# Redesigning a minibinder for a Sel1 repeat protein

The target is a Sel1 repeat family protein from Massilia.

Target sequence: MPNNEETEQQYVSDDLQLAGRDAALEPLRLAAESGDAEAQVEYARTLHQSFDDPDAAFPWMERAAEQQNPDGLYGLALYYNKGWGCVANPELSFTTMRTAAEAGNAWAQFDLGLYYMKGYGCQADMAKAVEWISKAAEAGLAQAQYEMGVLYLNGEGMPQNLGESLAWFMKAGEQNHPDAVFYIGAAFYDGLGVEKDPVKGMEIMRDAVQMGSYIGQQYIHKFEERSSAPS

Starting binder sequence: MKKKYDFKLKRIEHDGKILYVVRVKIGNEKFTIIFVKSENKLKVQIASKDVFEFLEYDISPDFDEEDVEEIVNEIIEELKKKVLESLK

This is the structural model for those sequences.
């Protein structure tokens, strides 16, 4: 079985394929129609992502959310955020996201934290932002662990703590989060929460860029300039 | 490999057809595998956040749940290979 290149199995827009869409998706559609909430989420995702039909997808995500499926609640909150198949509604997005986060969806916990940070659909509240991002990070979400590292690095919503910052970046780095790896390297380079080791720091930062670190791609040259500057 | 895979096969009757639904976690990824049995065909949808695949089998009239479970074991083995390869 080839990787994901099998042309017959593509669900992207194909001119022939409204009738062929129904046939290719029959198992998933029938499961969704039977009331299986996870199938409803998967069917909605397929309609939206593979067939670019968020209008068809929206009612299925809504049905999954009505069954209190955490992934359905999270998906519906994103649909309200982006206006996919509906008019964008920040207040509905916020309340739906909160329900998804309370149901244990870790991405919803993280995004709810960002909603509180920005005041999206709610009054901004940095203490609640940290609380929810911390929950997502403790649940193992690498992106949330990375964000906890940034929050402690900058002292946002808590006092600055370089040791805690590095500890969180290390957890995200263990999951190959590229920007976390970059910040680990920068921490060694400048001795931030660890003993200074600029050679090790530079090696780690280069590894992060190879892993695809966006922050590393933007900023590694500044460390390279400092390493080559006359002492 | 002689290990049994841990899955539950959920049988659903809908629209005059028999469906079997299996959910498995492989690594950090959740997969839903849906079987639709009709006359002489078995249609299979494999779905996750990043994987969507459709398979179709010709089947005999005596095809049953034990046969479905054998196909699930084969699909899980293939998915494990794909997940392992994606980890480098």
């Amino acid at each position: 079985m080839p990787n994901n290149e099998e042309t017959e199995q593509q669900y992207v827009s194909d001119d022939l394929q409204l009738a062929g869409r129904d046939a290719a998706l029959e198992p998933l559609r029938l499961a969704a129609e039977s009331g299986d909430a996870e199938a409803q989420v998967e069917y909605a995702r397929t309609l939206h992502q593979s067939f670019d039909d968020p209008d068809a997808a929206f009612p299925w995500m809504e049905r999954a959310a009505e069954q209190q499926n955490p992934d359905g609640l999270y998906g519906l909150a994103l649909y309200y955020n982006k206006g996919w198949g509906c008019v964008a509604n920040p207040e509905l997005s916020f309340t739906t996201m909160r329900t998804a986060a309370e149901a244990g969806n870790a991405w919803a916990q993280f995004d709810l934290g960002l909603y509180y940070m920005k005041g999206y659909g709610c009054q901004a509240d940095m203490a609640k932002a940290v609380e929810w991002i911390s929950k997502a990070a403790e649940a193992g979400l690498a992106q949330a662990q990375y964000e906890m590292g940034v929050l402690y690095l900058n002292g946002e919503g808590m006092p600055q703590n370089l040791g805690e910052s590095l500890a969180w970046f290390m957890k995200a780095g263990e999951q190959n989060h590229p920007d976390a790896v970059f910040y680990i390297g920068a921490a060694f380079y400048d001795g931030l929460g660890v003993e200074k080791d600029p050679v090790k720091g530079m090696e780690i930062m280069r590894d992060a860029v190879q892993m695809g670190s966006y922050i590393g791609q933007q900023y590694i040259h500044k460390f390279e300039e400092r390493s080559s500057a006359p002492s | 490999m002689k290990k049994k895979y841990d899955f539950k096969l959920k049988r659903i009757e809908h629209d005059g057809k028999i469906l079997y639904v299996v959910r498995v976690k492989i690594g950090n990824e959740k997969f839903t595998i849906i079987f639709v049995k009709s006359e002489n065909k078995l249609k299979v949808q494999i779905a996750s956040k990043d994987v969507f695949e459709f398979l179709e089998y010709d089947i005999s009239p005596d095809f049953d749940e034990e046969d479905v479970e054998e196909i699930v074991n084969e699909i899980i083995e293939e998915l494990k290979k794909k997940v392992l390869e994606s980890l480098k």

All structures and binding outcomes here are predictions from a modeled interface, not measurements.

## Round 1: Glu53Arg + Phe54Tyr

What happens when the binder's fifth strand takes a charge reversal, Glu53Arg, and an added hydroxyl, Phe54Tyr? Predicted binding is improved, and this design becomes the incumbent, the base for further substitutions.

Tyr54 still rests on target Pro27 but lacks the phenylalanine's packing on target Ala24 and backbone hydrogen bond to target Tyr11. Position 53 has no steady partner in either form. The pose shifts, and binder Arg23 gains a salt bridge to target Glu42. Added positive charge may suit this acidic target, though neither substitution is tested alone.

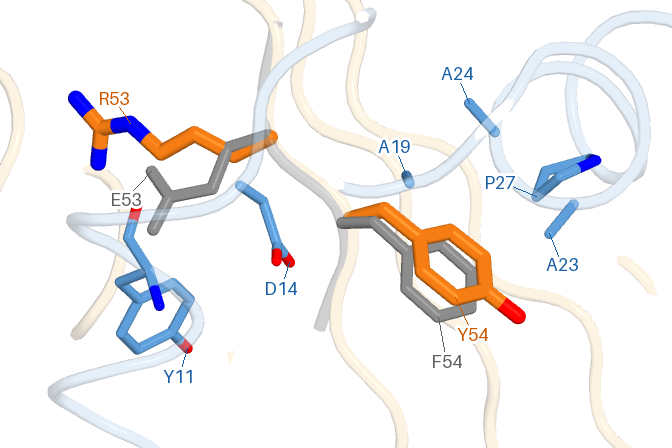
Phe54Tyr + Glu53Arg, with the old binder laid onto the new pose, old side chains in gray, new ones in orange and target residues, including Tyr11, Ala24 and Pro27, in blue. Throughout, dashed lines are the polar contacts of just the one model drawn; some don't hold up in repeat predictions, and the text doesn't count them.

## Round 2: Tyr54Glu + Leu55Gln

How does the same strand respond to the more polar Tyr54Glu + Leu55Gln? The variant is predicted to bind far more weakly, so the incumbent stays.

No reliable pose emerges. Tyr54 had covered target Pro27, whereas Leu55 had no lasting contact, so one plausible cause is the exchange of a ring for a charge beside a nonpolar surface.

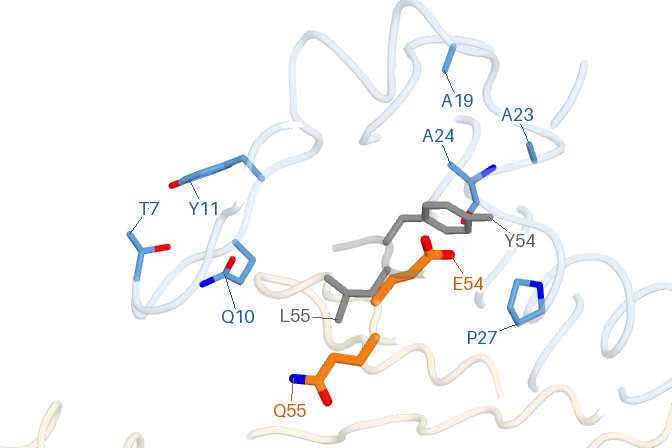
Tyr54Glu + Leu55Gln, with target residues including Tyr11, Ala24 and Pro27.

## Round 3: His14Tyr + Ile34Val + Val36Leu

What comes of resizing the binder's packing side chains with His14Tyr + Ile34Val + Val36Leu? The combination comes out ahead in the prediction and is carried forward.

Tyr14 lies against target Leu30, Glu33 and Ser34, as histidine did. The smaller Val34 keeps target Pro27 and trades Leu28 for Ala31, while the longer Leu36 reaches target Glu26 as well as Pro27 and Leu30. In the shifted pose, binder Gln45 hydrogen bonds to the backbone of target Ala24, though binder Arg23 loses target Glu42. Together the substitutions may fit this target helix more snugly.

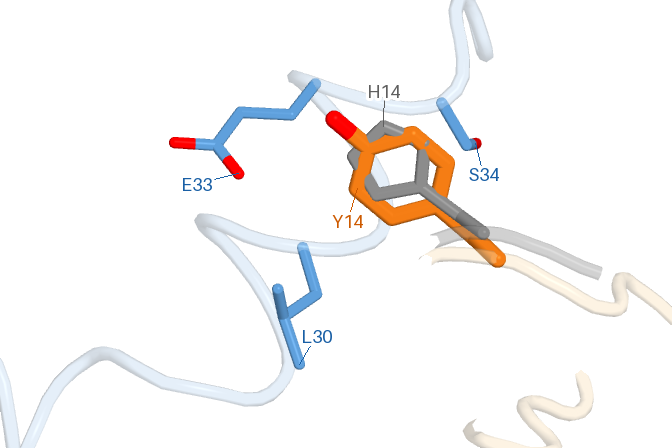
His14Tyr, with target Leu30, Glu33 and Ser34.

## Round 4: Ser38Glu + Lys43Leu + Ala47Val

Where does Ser38Glu + Lys43Leu + Ala47Val leave the binder? Predicted binding is essentially unchanged, and the incumbent is kept.

Leu43 cannot make lysine's salt bridge to target Glu26, and Glu38 brings a like charge near that residue. Val47 only grazes target Glu42, where alanine had packed. The pose shifts and binder Tyr54 settles on target Pro27, perhaps offsetting these costs.

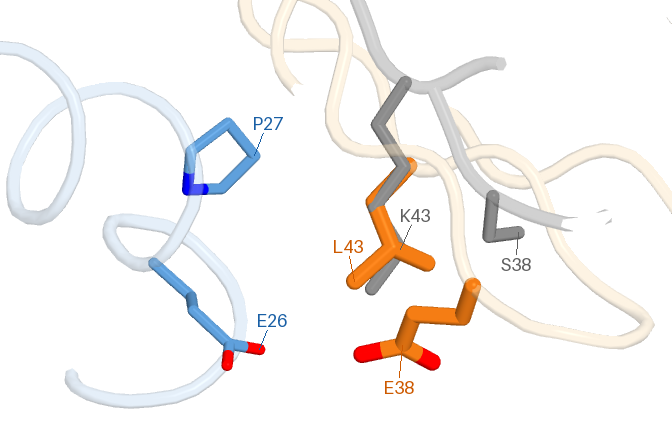
Lys43Leu + Ser38Glu, with target Glu26 and Pro27.

## Round 5: Glu56Pro + Ser60Gly

What if Glu56Pro + Ser60Gly alters the binder's backbone flexibility? The predicted effect is negative, and both are dropped.

Glu56 had only brushed target Glu6, and neither new residue holds a contact, so the local contacts explain little. Proline fits poorly in strands and glycine loosens loops, which may account for the different pose.

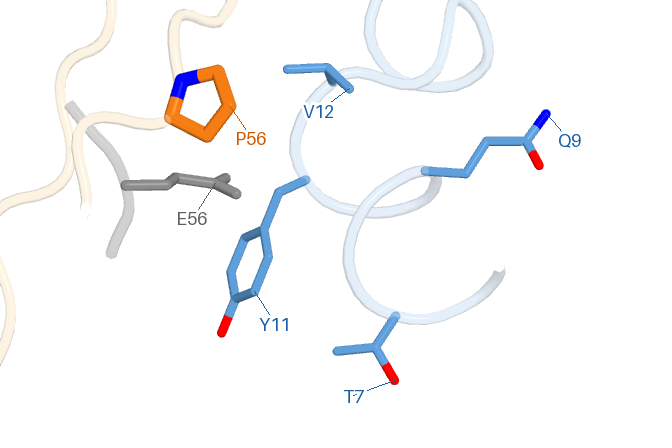
Glu56Pro, with target Thr7, Gln9, Tyr11 and Val12.

## Round 6: Val34Ile + Phe52Val + Leu79Ile

Do the hydrophobic exchanges Val34Ile + Phe52Val + Leu79Ile matter? The variant comes out about level in the prediction and is not adopted.

In a different pose, Ile34 meets target Leu25, Pro27 and Leu28, where valine met Pro27 and Ala31. Val52 sits on target Ala24, giving up the ring's contacts with Leu25 and Thr46. Position 79 stays out of the interface. The packing seems to be redistributed without net gain.

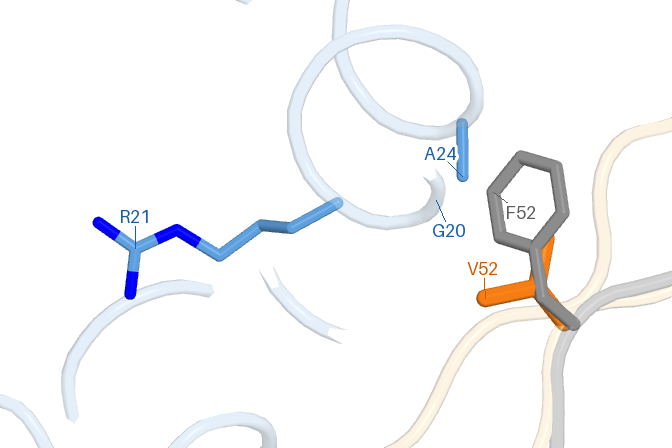
Phe52Val, with target Gly20, Arg21 and Ala24 and the old binder laid onto the new pose.

## Round 7: Ile12Val + Ala47Glu + Glu56Asp

How does Ile12Val + Ala47Glu + Glu56Asp fare, shortening two side chains and adding an acid? Predicted binding is sharply reduced, and the incumbent stands.

The variant cannot be placed on the target with confidence. Ile12 and Glu56 had made only glancing contacts, but Ala47 had packed against target Glu42. Valine at position 47 was tolerated in round 4, so charge repulsion is a reasonable but unproven explanation.

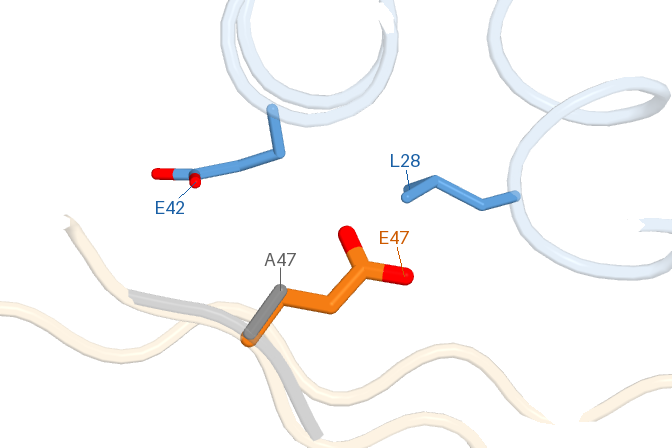
Ala47Glu, with target Leu28 and Glu42 and the variant laid onto the earlier pose.

## Round 8: Ser48Pro + Phe52Ala + Tyr54Phe

What follows when Ser48Pro + Phe52Ala + Tyr54Phe stiffens a loop and trims the fifth strand? The predicted effect is roughly neutral, and nothing is carried forward.

Pro48, like serine, only skims target Glu42. Ala52 loses the packing on target Leu25 and Thr46, while Phe54 sits more firmly on target Ala24 than tyrosine did. These changes may balance out.

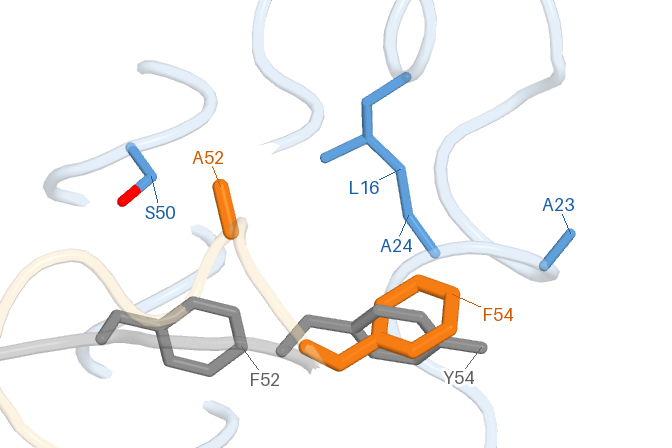
Phe52Ala + Tyr54Phe, with target Leu16, Ala23, Ala24 and Ser50 and the old binder laid onto the new pose.

## Round 9: Leu36Phe + Tyr54Phe

What do two phenylalanines, Leu36Phe + Tyr54Phe, bring? This design is predicted to bind worse than the incumbent and is set aside.

Phe36 keeps leucine's partners, target Glu26, Pro27 and Leu30, and position 54 remains in light contact. Binder Leu19, however, loses target Pro27. A ring at position 36 may crowd this patch, since Tyr54Phe appeared in the neutral round 8, but neither substitution is isolated.

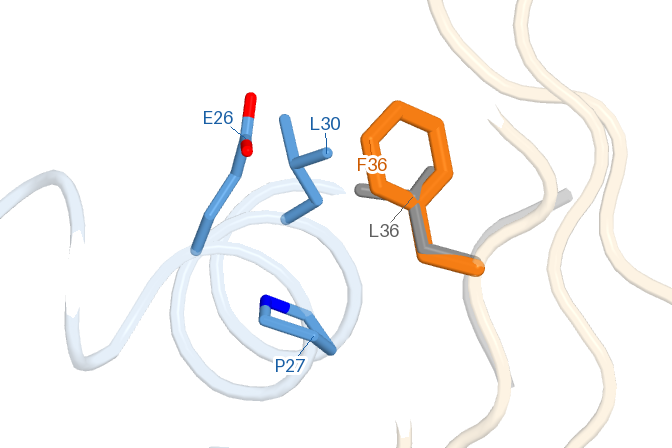
Leu36Phe, with target Glu26, Pro27 and Leu30.

## Round 10: Tyr14His + Lys43Tyr + Arg53Glu

What if Tyr14His + Lys43Tyr + Arg53Glu restores two starting residues and replaces a lysine? It comes out behind in the prediction, leaving the incumbent in place.

His14 keeps tyrosine's contacts. Tyr43 gives up the salt bridge to target Glu26, and Glu53 loses arginine's faint touch on target Gln10. That bridge was expendable in round 4, so the smaller ring at position 14 or the more negative overall charge may contribute.

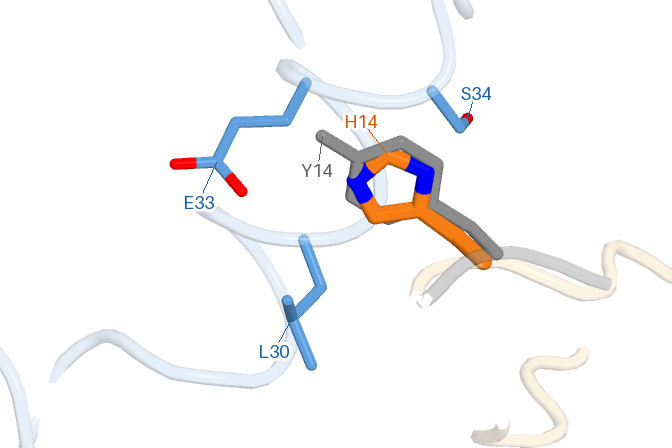
Tyr14His, with target Leu30, Glu33 and Ser34.

## Round 11: Arg23Ser + Phe52Ile + Glu56Asn

How do the smaller side chains of Arg23Ser + Phe52Ile + Glu56Asn perform? Predicted binding is reduced, and the variant is discarded.

Arg23 had formed a salt bridge with target Asp36 and leaned on Glu38, while serine hardly reaches the target. Ile52 moves from target Leu25 and Thr46 to Ala24, and Asn56 has no steady partner. As the pose shifts, binder Lys10 also leaves target Asp36 for Asp71. Other rounds tolerated smaller residues at position 52, which suggests that the lost pairing with target Asp36 matters.

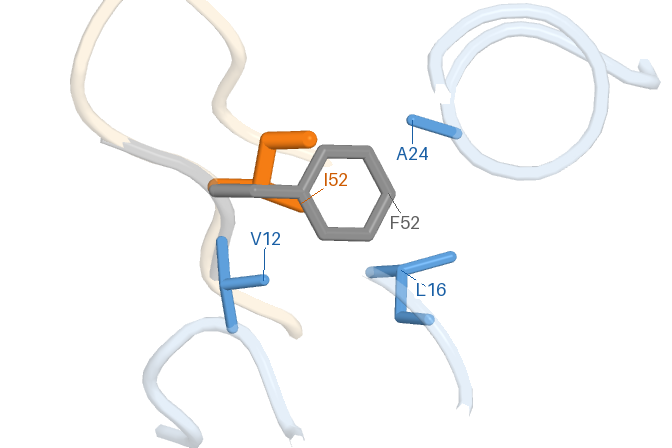
Phe52Ile, with target Val12, Leu16 and Ala24 and the old binder laid onto the new pose.

## Round 12: Leu19Glu + Lys43Glu + Ser48Asp

What is the effect of three new acids, Leu19Glu + Lys43Glu + Ser48Asp? The design falls far behind in the prediction and is not kept.

Its pose is too uncertain to read. In the incumbent, Leu19 covers target Pro27 and Leu30, Lys43 pairs with target Glu26, and Ser48 lies near target Glu42 and Arg45. The acids probably combine lost hydrophobic packing with charge repulsion.

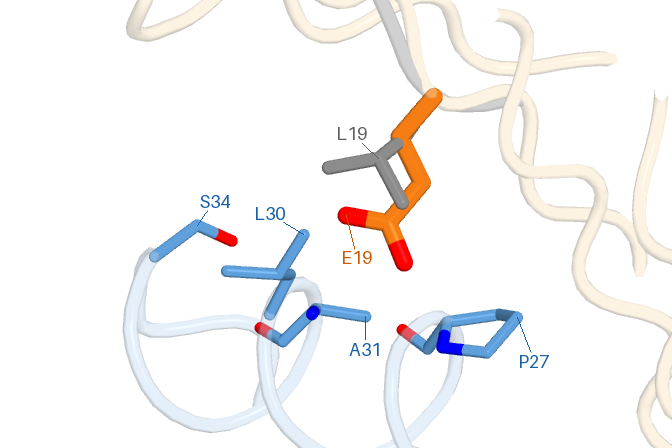
Leu19Glu, with target Pro27, Leu30, Ala31 and Ser34 and the variant laid onto the earlier pose.

## Round 13: Gln45Ala + Ser60Thr + Val72Ala

What happens when Gln45Ala + Ser60Thr + Val72Ala changes a strand, a loop and the helix together? The variant is predicted to bind more tightly and becomes the incumbent.

Gln45 had hydrogen bonded to the target backbone at Ala24 and Leu28 and packed against Leu25 and Pro27. Alanine keeps only Pro27. Yet binder Val34 gains target Leu28, and binder Phe52 gains target Ala24 and Phe51. A small residue may let its neighbors settle closer, although positions 60 and 72, which have no stable target contact, could act indirectly.

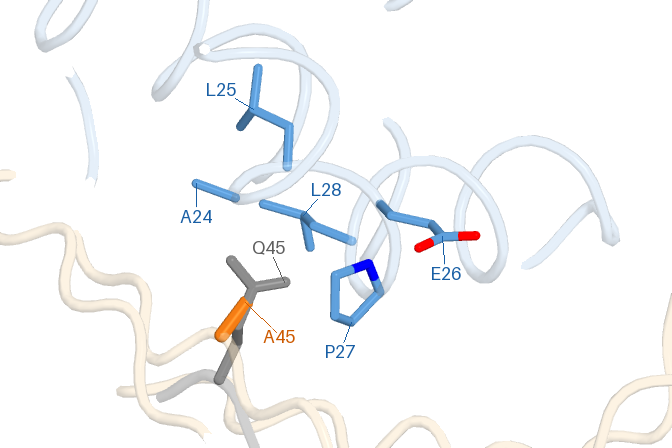
Gln45Ala, with target Ala24 through Leu28.

## Round 14: Lys43Leu + Ala47Val + Glu69Ile

Does the more hydrophobic Lys43Leu + Ala47Val + Glu69Ile change the picture? Predicted binding stays about the same, and the incumbent remains.

Leu43 again forfeits the bridge to target Glu26, but binder Lys17 takes up that pairing, possibly compensating. Val47, like alanine, lightly touches target Leu28, Glu42 and Thr46, and position 69 has no steady partner. Binder Arg23 and Thr32 gain polar contacts with target Glu42, while binder Val34 loses target Leu28 and Ala31.

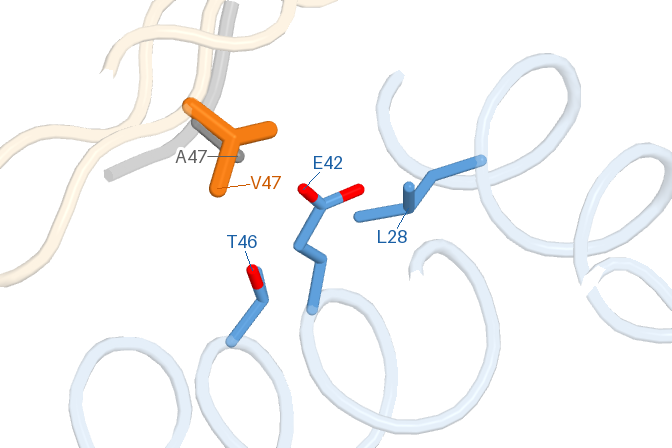
Ala47Val, with target Leu28, Glu42 and Thr46.

## Round 15: Ala47Val + Glu69Ile + Glu70Lys

How does Ala47Val + Glu69Ile + Glu70Lys compare, with binder Lys43 left intact? The prediction is a near tie, so the incumbent is retained.

Position 47 keeps its light contacts, and helix positions 69 and 70 do not engage the target. Binder Arg23 and Thr32 again pick up target Glu42, and binder Leu19 gains target Pro27, while binder Val34 loses target Ala31. Extra contacts alone evidently do not ensure better predicted binding.

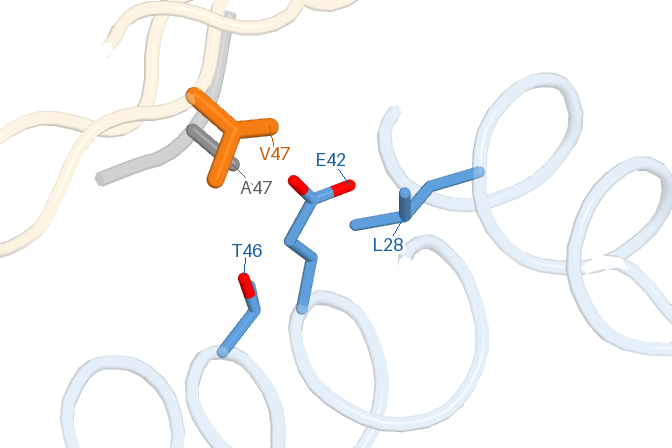
Ala47Val, shown beside target Leu28, Glu42 and Thr46.

## What the target wants from a binder

The best design is the incumbent from round 13, predicted to bind far better than the start, with a confidently modeled interface. It carries His14Tyr + Ile34Val + Val36Leu + Gln45Ala + Glu53Arg + Phe54Tyr + Ser60Thr + Val72Ala.

Final binder sequence: MKKKYDFKLKRIEYDGKILYVVRVKIGNEKFTIVFLKSENKLKVAIASKDVFRYLEYDITPDFDEEDVEEIANEIIEELKKKVLESLK

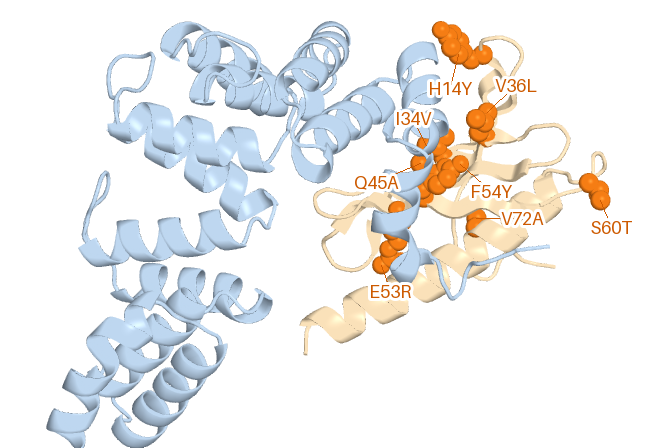
The final complex, with the target in pale blue, the binder in pale orange and side chains that differ from the start as orange spheres.

The predictions favor a hydrophobic sheet face over target Pro27, Leu28, Leu30 and Ala31. Binder Leu19, Val34 and Leu36 supply aliphatic packing, with a small Ala45 alongside. Aromatic residues flank them: binder Tyr14 on target Leu30, Glu33 and Ser34, and binder Phe52 and Tyr54 around target Ala24. Position 52 accepts smaller side chains in some combinations.

Around this core, the predictions favor positive charge. Binder Lys10 and Arg23 pair with target Asp36, Arg23 also with target Glu38, and binder Lys30 with target Asp71. The bridge from binder Lys43 to target Glu26 appears replaceable.

The predictions most strongly disfavor combinations that put an acid at binder positions 19, 47 or 54. A bulky ring at 36, a proline at 56 and removal of Arg23 also accompany weaker predicted binding. Because every round combines substitutions, these preferences for single positions remain inferences.